Mutating a nanobody against an AraC effector-binding domain protein

The target is an AraC effector-binding domain-containing protein from Bacilli, possibly a single domain of it: MELTIISSVRTNNFNDDRLMEKIAGLWKEASSHLNQNQIIYGVYHNYESDYKGDYTLSIAIEDSQGNPSLKIPKNGNYEIVHVDTTDEQGVVHTWKKIWESEDSRTLTRAYTYDFEKYYPNGDIEIYIAIEH

The starting nanobody, numbered sequentially along its chain: QVQLVESGGGLVQTGDSLRLSCAASGRTSSLNGMGWFRQAPGKERELVAAITIIKGTTYYADFAKGRFTISRDNAKNMLYLRMSSLKPEDTAVYYCAAVHAYTGLTEEEMYVYWGQGTQVTVSS

Structure prediction before any mutation:
């Protein structure tokens, strides 16, 4: 899967006092390059360690110009989780469930590329890279 | 750029209904959510209600559930807040706000565009 990065930020979910400002700025920076008729990807990559460490979050779209910024392996193994969009904190709660599964060793994450897919119809899925 | 202009505030009596309006203009196609916030004297600004633009999914603060209704007219780029059974504690400046992100609509920090506010005063 070949993607073009539109905007990126480096942050940490537990140690960055400006996390929410960075996320808001990330979407604002991307906004001039997005439309509502395409799938939008929120890509988590360049992990320092596990989910408690620093990471890069990038807003990306499918590459159409033959010059992708990211190449995510098509043959990777993913756990796919549908987000409950009626939940006001659905994305956050979904990630918390993923972290709980990881802590209990029910899920073994690869920490390569993980991503949120935002569909034109408003549906949201989270793809988690897993190890065998 | 997005600009937001609220209207419809005023002085009302306890038990009255009131509808607030917010006209959005500029590059509104980049928005994915809108909301209403309020700030009473001496208090922090707080969420009243939010709505997603694509699905029209709504979120309400507990004090607003059953009394307030957020809605949007996509063709007119208008956001509304219908308030019923108004109480003196609903007295506040009400702000329209908008967000680019697809998530975090209940988090004030996610909102990047804000109106100037409209005063609602509910007398006993």
């Amino acid at each position: 899967m070949e993607l073009t990065i539109i905007s990126s930020v480096r942050t940490n979910n537990f140690n960055d006092d400006r996390l929410m400002e960075k996320i808001a700025g990330l979407w604002k920076e991307a906004s001039s390059h997005l439309n509502q008729n395409q799938i939008i990807y929120g890509v988590y990559h360049n992990y320092e360690s596990d989910y408690k460490g620093d990471y890069t979050l990038s807003i990306a779209i499918e590459d159409s110009q033959g010059n992708p910024s990211l190449k995510i392996p098509k043959n990777g193994n993913y756990e796919i989780v549908h987000v409950d969009t009626t939940d006001e904190q659905g994305v956050v709660h979904t990630w918390k469930k993923i972290w709980e599964s990881e802590d209990s060793r029910t899920l073994t994450r690869a920490y390569t590329y993980d991503f949120e897919k935002y569909y034109p119809n408003g549906d949201i899925e989270i793809y988690i890279a897993i190890e065998h | 750029q997005v600009q937001l202009v609220e209207s419809g505030g005023g002085l009302v009596q306890t038990g009255d209904s009131l509808r607030l309006s917010c006209a959005a203009s500029g590059r509104t196609s980049s928005l994915n959510g809108m909301g209403w916030f309020r700030q009473a004297p001496g208090k922090e600004r707080e969420l009243v209600a939010a709505i997603t633009i694509i699905k029209g999914t709504t979120y309400y603060a507990d004090f607003a559930k059953g009394r307030f209704t957020i809605s949007r007219d996509n063709a007119k780029n208008m956001l509304y807040l219908r308030m019923s059974s108004l109480k003196p504690e609903d007295t506040a400046v009400y702000y329209c706000a908008a967000v680019h992100a697809y998530t975090g609509l209940t988090e004030e920090e996610m909102y990047v565009y804000w109106g100037q506010g409209t005063q609602v005063t509910v007398s006993s």

Every structure and binding outcome here comes from prediction, not measurement.

1. Q: What does Arg27→Ala/Thr57→His/Tyr59→Gly/Tyr102→Gly do to the nanobody? Arg27 and Tyr59 hydrogen-bond to the target backbone at Ser32 and Thr85, Thr57 grazes target Thr85 and Thr86, and Tyr102 lies against target Trp27, Ile40 and Tyr118. A: It is predicted to weaken binding. His57 gains a hydrogen bond to target Thr85, but losing both backbone bonds and the ring at 102 probably outweighs it.

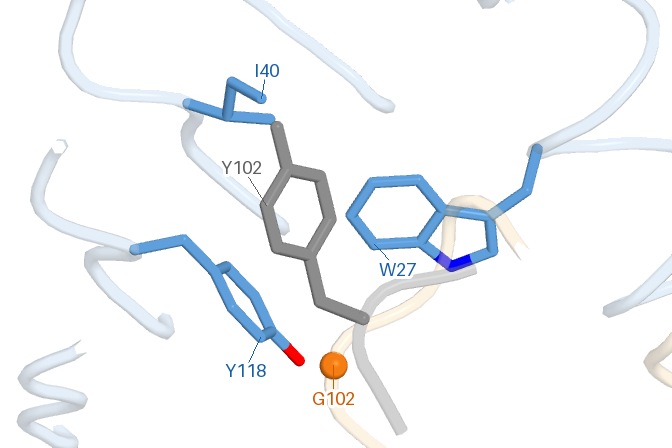
Tyr102→Gly, with the old side chain in gray, the new residue in orange and target Trp27, Ile40 and Tyr118 in blue. Throughout, dashed lines are the polar contacts of just the one model drawn; a bond that most other predictions lack is treated as absent in the text.

2. Q: How does Arg27→Lys/Ser29→Ile/His100→Arg/Val112→Ala fare? Arg27 and Ser29 hydrogen-bond to target Ser32 and Gln36, His100 touches target Trp27, Lys28 and Ser31, and Val112 meets the same lysine. A: Predicted affinity is far lower. The mutant cannot be placed reliably on the target, so contacts offer no explanation.

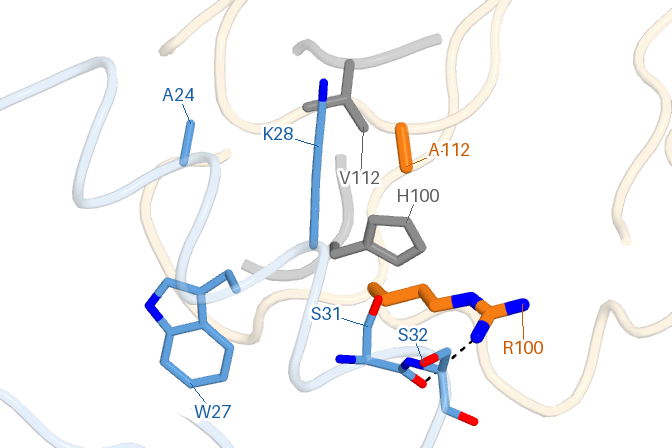
His100→Arg and Val112→Ala beside target Trp27, Lys28 and Ser31.

3. Q: What about Tyr102→Phe, which takes the hydroxyl off the ring touching target Trp27, Ile40 and Tyr118? A: The mutant outperforms the start in silico and becomes the incumbent. Phe102 keeps those contacts, and binder Thr57 replaces Tyr59 in bonding to the backbone of target Thr85. This largely nonpolar patch probably suits a plain ring.

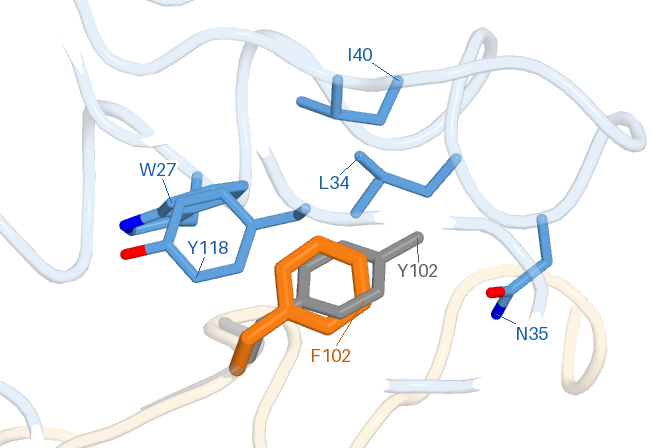
Tyr102→Phe among target Trp27, Leu34, Ile40 and Tyr118.

4. Q: Binder Ser29 hydrogen-bonds through its backbone to target Asn35. What follows from Ser29→Asp? A: A predicted loss. The backbone bond shifts to target Gln36, which does not clearly account for the result.

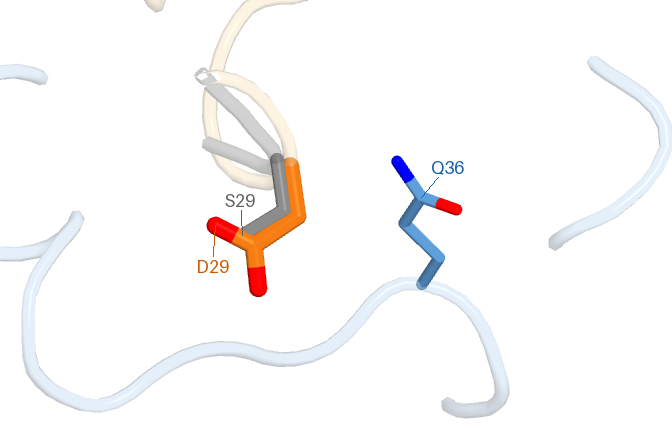
Ser29→Asp near target Gln36.

5. Q: Binder Thr57 bonds to the backbone of target Thr85 and rests on Thr86. How does Thr57→Ile compare? A: It underperforms in silico. Isoleucine touches both threonines, and the backbone bond passes back to binder Tyr59. The missing hydroxyl at 57 may be the cost.

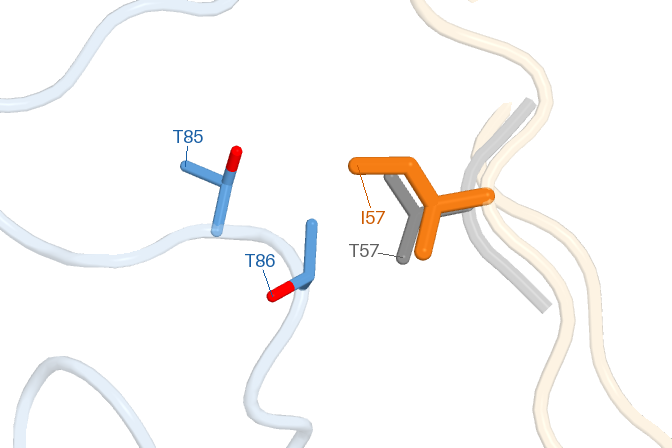
Thr57→Ile beside target Thr85 and Thr86.

6. Q: What happens with Lys55→Asn/His100→Ala/Phe102→Tyr/Met110→Val? Lys55 forms a salt bridge with target Asp123, His100 and Phe102 both touch target Trp27, and Met110 covers target Met20, Ile23 and Ala24. A: The predicted loss is large. No trustworthy model of the complex emerges, and the blame cannot be divided among the mutations.

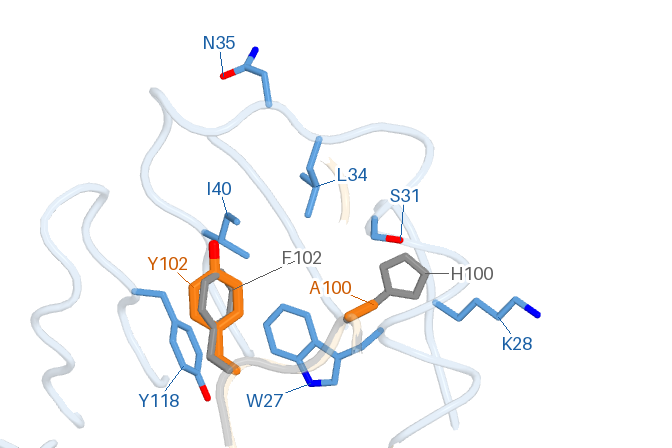
Phe102→Tyr and His100→Ala with target Trp27, Lys28, Ser31 and Tyr118.

7. Q: What does His100→Gln do alone, where the histidine lies along target Trp27, Lys28 and Ser31? A: It is predicted to weaken binding sharply. Gln100 hydrogen-bonds to target Ser31 but loses Trp27 and Lys28. Histidine's flat ring likely fits this helix face in a way that a new hydrogen bond cannot replace.

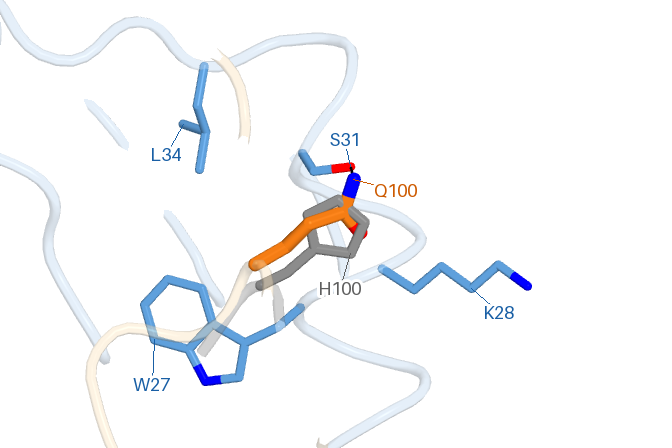
His100→Gln against target Trp27, Lys28 and Ser31.

8. Q: How about His100→Phe/Phe102→Asp/Thr106→Ile/Glu109→Asp? His100 and Phe102 share target Trp27, Thr106 skims target Glu88 and Gln89, and Glu109 touches target Met20. A: The mutant underperforms badly in silico, and its placement is uncertain. A charge in the nonpolar site of Phe102 is a plausible cause, though it is not tested alone.

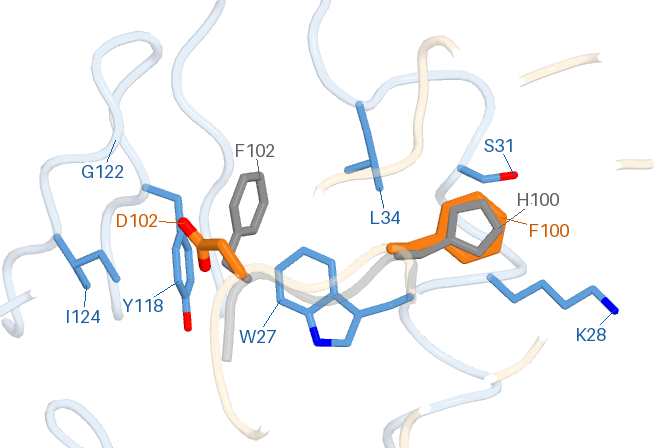
His100→Phe and Phe102→Asp, laid onto the earlier design's pose, with target Trp27, Ser31 and Tyr118.

9. Q: What comes of Ser29→Lys/Ser30→Thr/Lys55→His/Phe102→Ile? The serines contact target Asn35 and Ser31, Lys55 pairs with target Asp123, and Phe102 meets target Trp27, Ile40 and Tyr118. A: Predicted affinity is much lower. His55 trades the salt bridge for bonds to the target backbone at Pro120 and Gly122, Ile102 misses target Ile40, and Lys29 finds no lasting partner. Any of these may contribute.

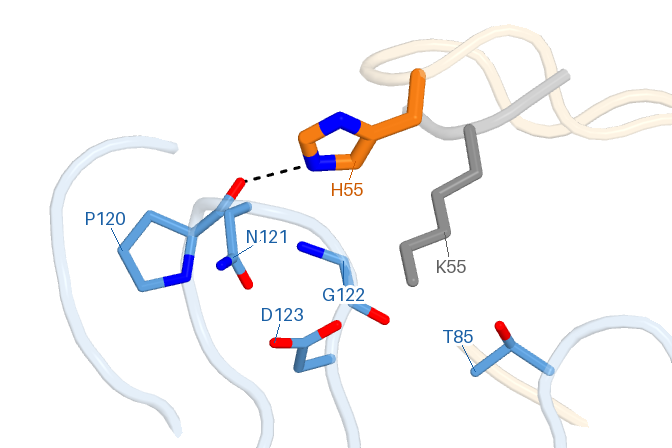
Lys55→His near target Thr85, Pro120, Gly122 and Asp123.

10. Q: What is the effect of Ile54→Val/Thr57→Ile/Phe102→Tyr/Thr103→Ser? Their target partners include, respectively, Gly122, Thr85, Trp27 and Val91. A: A large predicted loss. Most contacts survive, but Val54 loses target Gly122 and Ile57 lacks the threonine's hydrogen bond. Ile57 and Tyr102 are each the poorer choice in single comparisons, so their costs may add up.

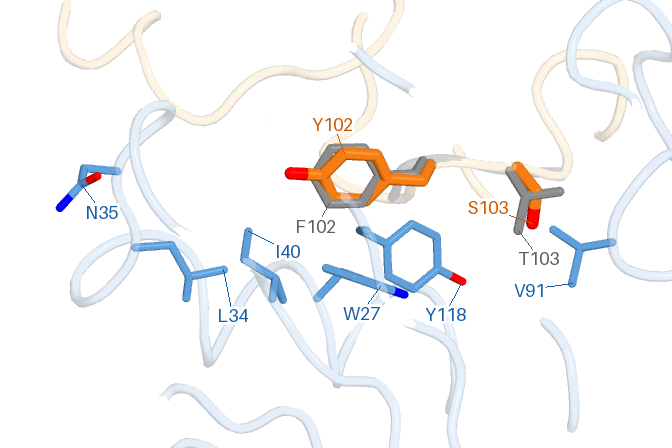
Phe102→Tyr and Thr103→Ser with target Trp27, Ile40, Val91 and Tyr118.

11. Q: How does Ser29→Asp/Asn32→Arg/Val99→Met/Gly104→Tyr fare? Ser29 and Asn32 hydrogen-bond to target Asn35, while Val99 and Gly104 have no stable contact with the target. A: It is predicted to strengthen binding, and all four mutations join the incumbent. Tyr104 reaches target Met20, Ile23 and Val92, Arg32 bonds to the backbone of target Leu34, and Asp29 bonds to target Asn35. Met99 gains no contact. The added nonpolar packing may help, but no mutation can claim the credit, and Asp29 alone is a predicted loss.

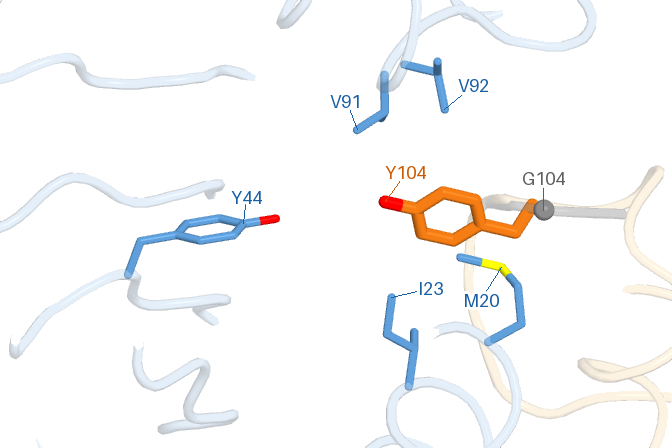
Gly104→Tyr among target Met20, Ile23 and Val92.

12. Q: Binder Tyr59 now bonds to the backbone of target Thr85 and leans on Glu88. What does Tyr59→Ile do? A: Predicted affinity is about the same, so the incumbent stays. Ile59 still touches target Glu88, and binder Thr57 picks up the backbone bond, which may compensate.

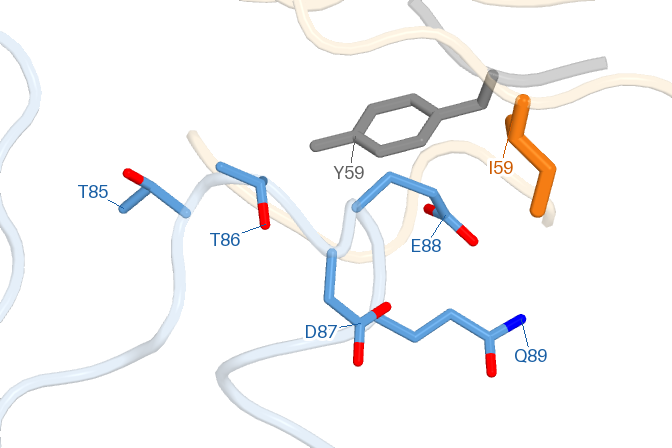
Tyr59→Ile beside target Thr85 through Gln89.

13. Q: What about Thr103→Tyr, where the threonine touches only target Val91? A: A predicted gain, and the mutant becomes the incumbent. Tyr103 spans target Ile23, Trp27, Val91 and Val92 and hydrogen-bonds to the tryptophan. The larger side chain probably fills space between these helical stretches that threonine leaves open.

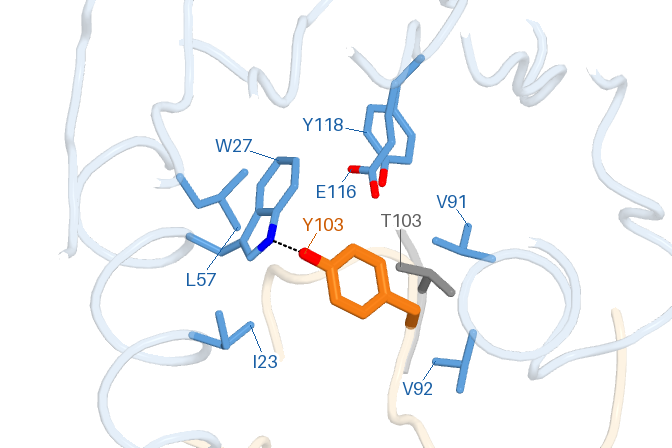
Thr103→Tyr among target Ile23, Trp27, Val91 and Val92.

14. Q: Binder Phe102 now sits against target Trp27, Leu34 and Tyr118. What follows from Phe102→Leu? A: Predicted affinity is far lower. Leu102 touches target Tyr118 and Ile124 but leaves Trp27 and Leu34, and binder Arg32 also loses its hold on Leu34. The site seems to need the ring's size and shape as well as its hydrophobicity.

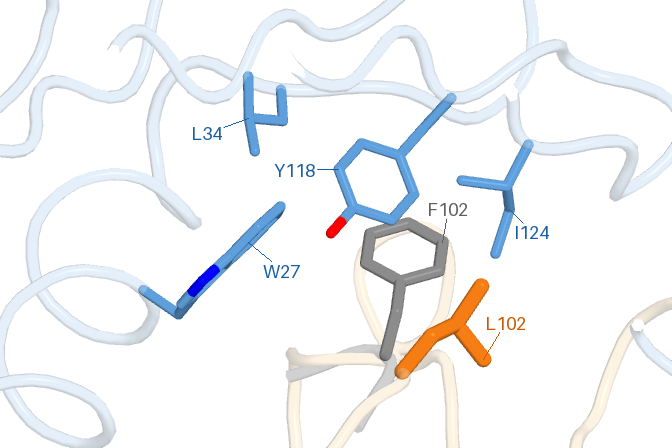
Phe102→Leu with target Trp27, Leu34, Tyr118 and Ile124.

15. Q: How does Glu107→Ile compare, at a position resting on target Met20? A: It ties with the incumbent in silico and is not kept. Ile107 makes the same contact, suggesting that the charge matters little here.

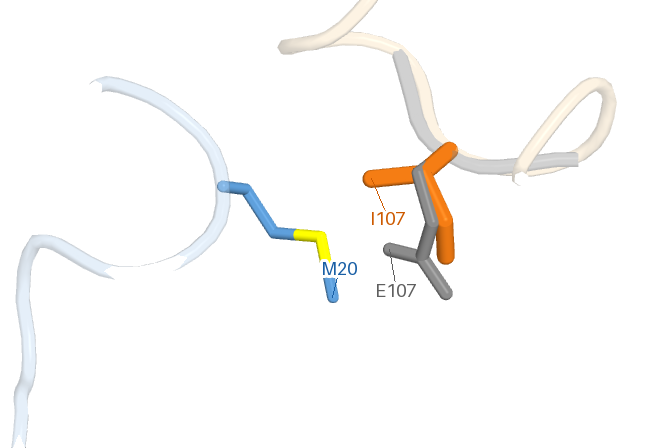
Glu107→Ile beside target Met20.

16. Q: What happens with Arg32→Trp/His100→Ile/Tyr104→Ala/Tyr113→Gln? Arg32 holds target Leu34, His100 lines target Trp27, Lys28 and Ser31, Tyr104 covers target Met20 and Val92, and Tyr113 brushes target Lys28. A: It is predicted to weaken binding greatly. Trp32 moves to target Tyr118, Ile100 loses target Lys28, and Ala104 reaches only target Gln89. Lost packing at several sites probably contributes.

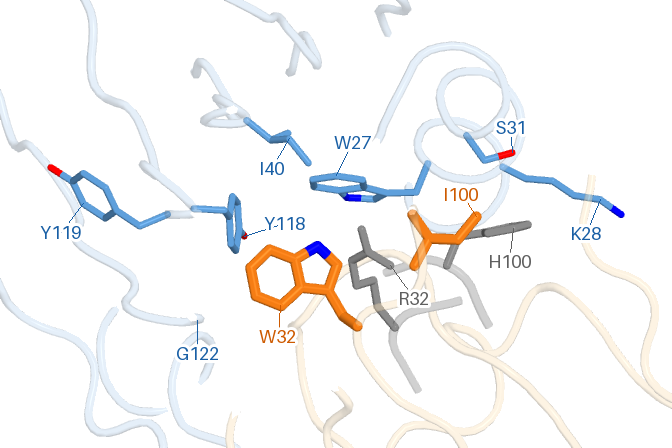
His100→Ile and Arg32→Trp with target Trp27, Lys28, Ser31 and Tyr118.

17. Q: What does Asp29→Gln do, where the aspartate lies against target Asn35? A: Predicted binding is essentially unchanged, and Asp29 stays. Glutamine keeps the contact, which apparently needs no negative charge.

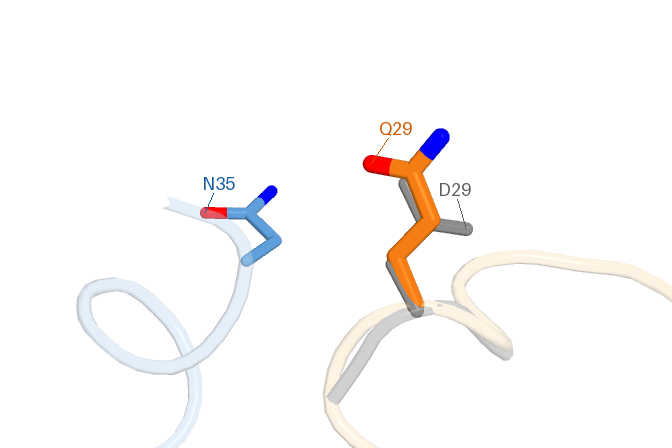
Asp29→Gln beside target Asn35.

The best design is mutant 13, which carries Ser29→Asp/Asn32→Arg/Val99→Met/Tyr102→Phe/Thr103→Tyr/Gly104→Tyr and far outperforms the start in silico, with a confidently modelled interface: QVQLVESGGGLVQTGDSLRLSCAASGRTDSLRGMGWFRQAPGKERELVAAITIIKGTTYYADFAKGRFTISRDNAKNMLYLRMSSLKPEDTAVYYCAAMHAFYYLTEEEMYVYWGQGTQVTVSS

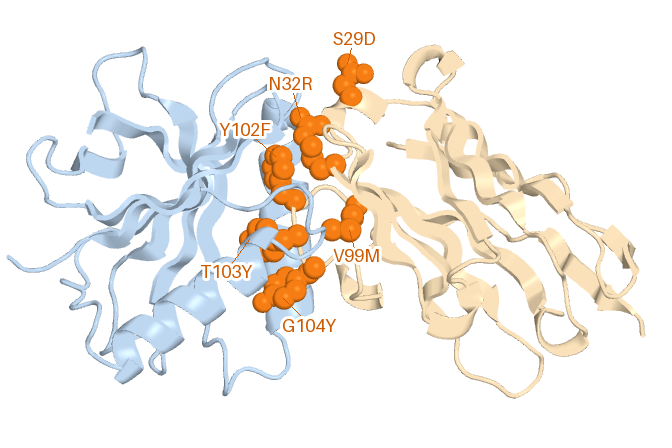
The final complex, with the target in pale blue, the binder in pale orange and side chains that differ from the start as orange spheres.

The predictions favor a binder whose CDR3 loop sets rings around target Trp27 and its nonpolar neighbors. Single mutations support His100 along the helix, Phe102 against target Trp27, Leu34 and Tyr118, and Tyr103 bridging to target Val91 and Val92. Binder Tyr104 and Arg32 have support only as part of a group. In CDR2, the predictions favor threonine over isoleucine at 57, beside the backbone of target Thr85. The best design also keeps Lys55 paired with target Asp123 and Met110 on target Met20, Ile23 and Ala24, though neither is tested alone.

Binder positions 59 and 107 tolerate isoleucine, and 29 accepts glutamine in place of aspartate. The clearest changes to avoid are those that remove the ring at 100 or 102, where even glutamine and leucine, respectively, bring large predicted losses.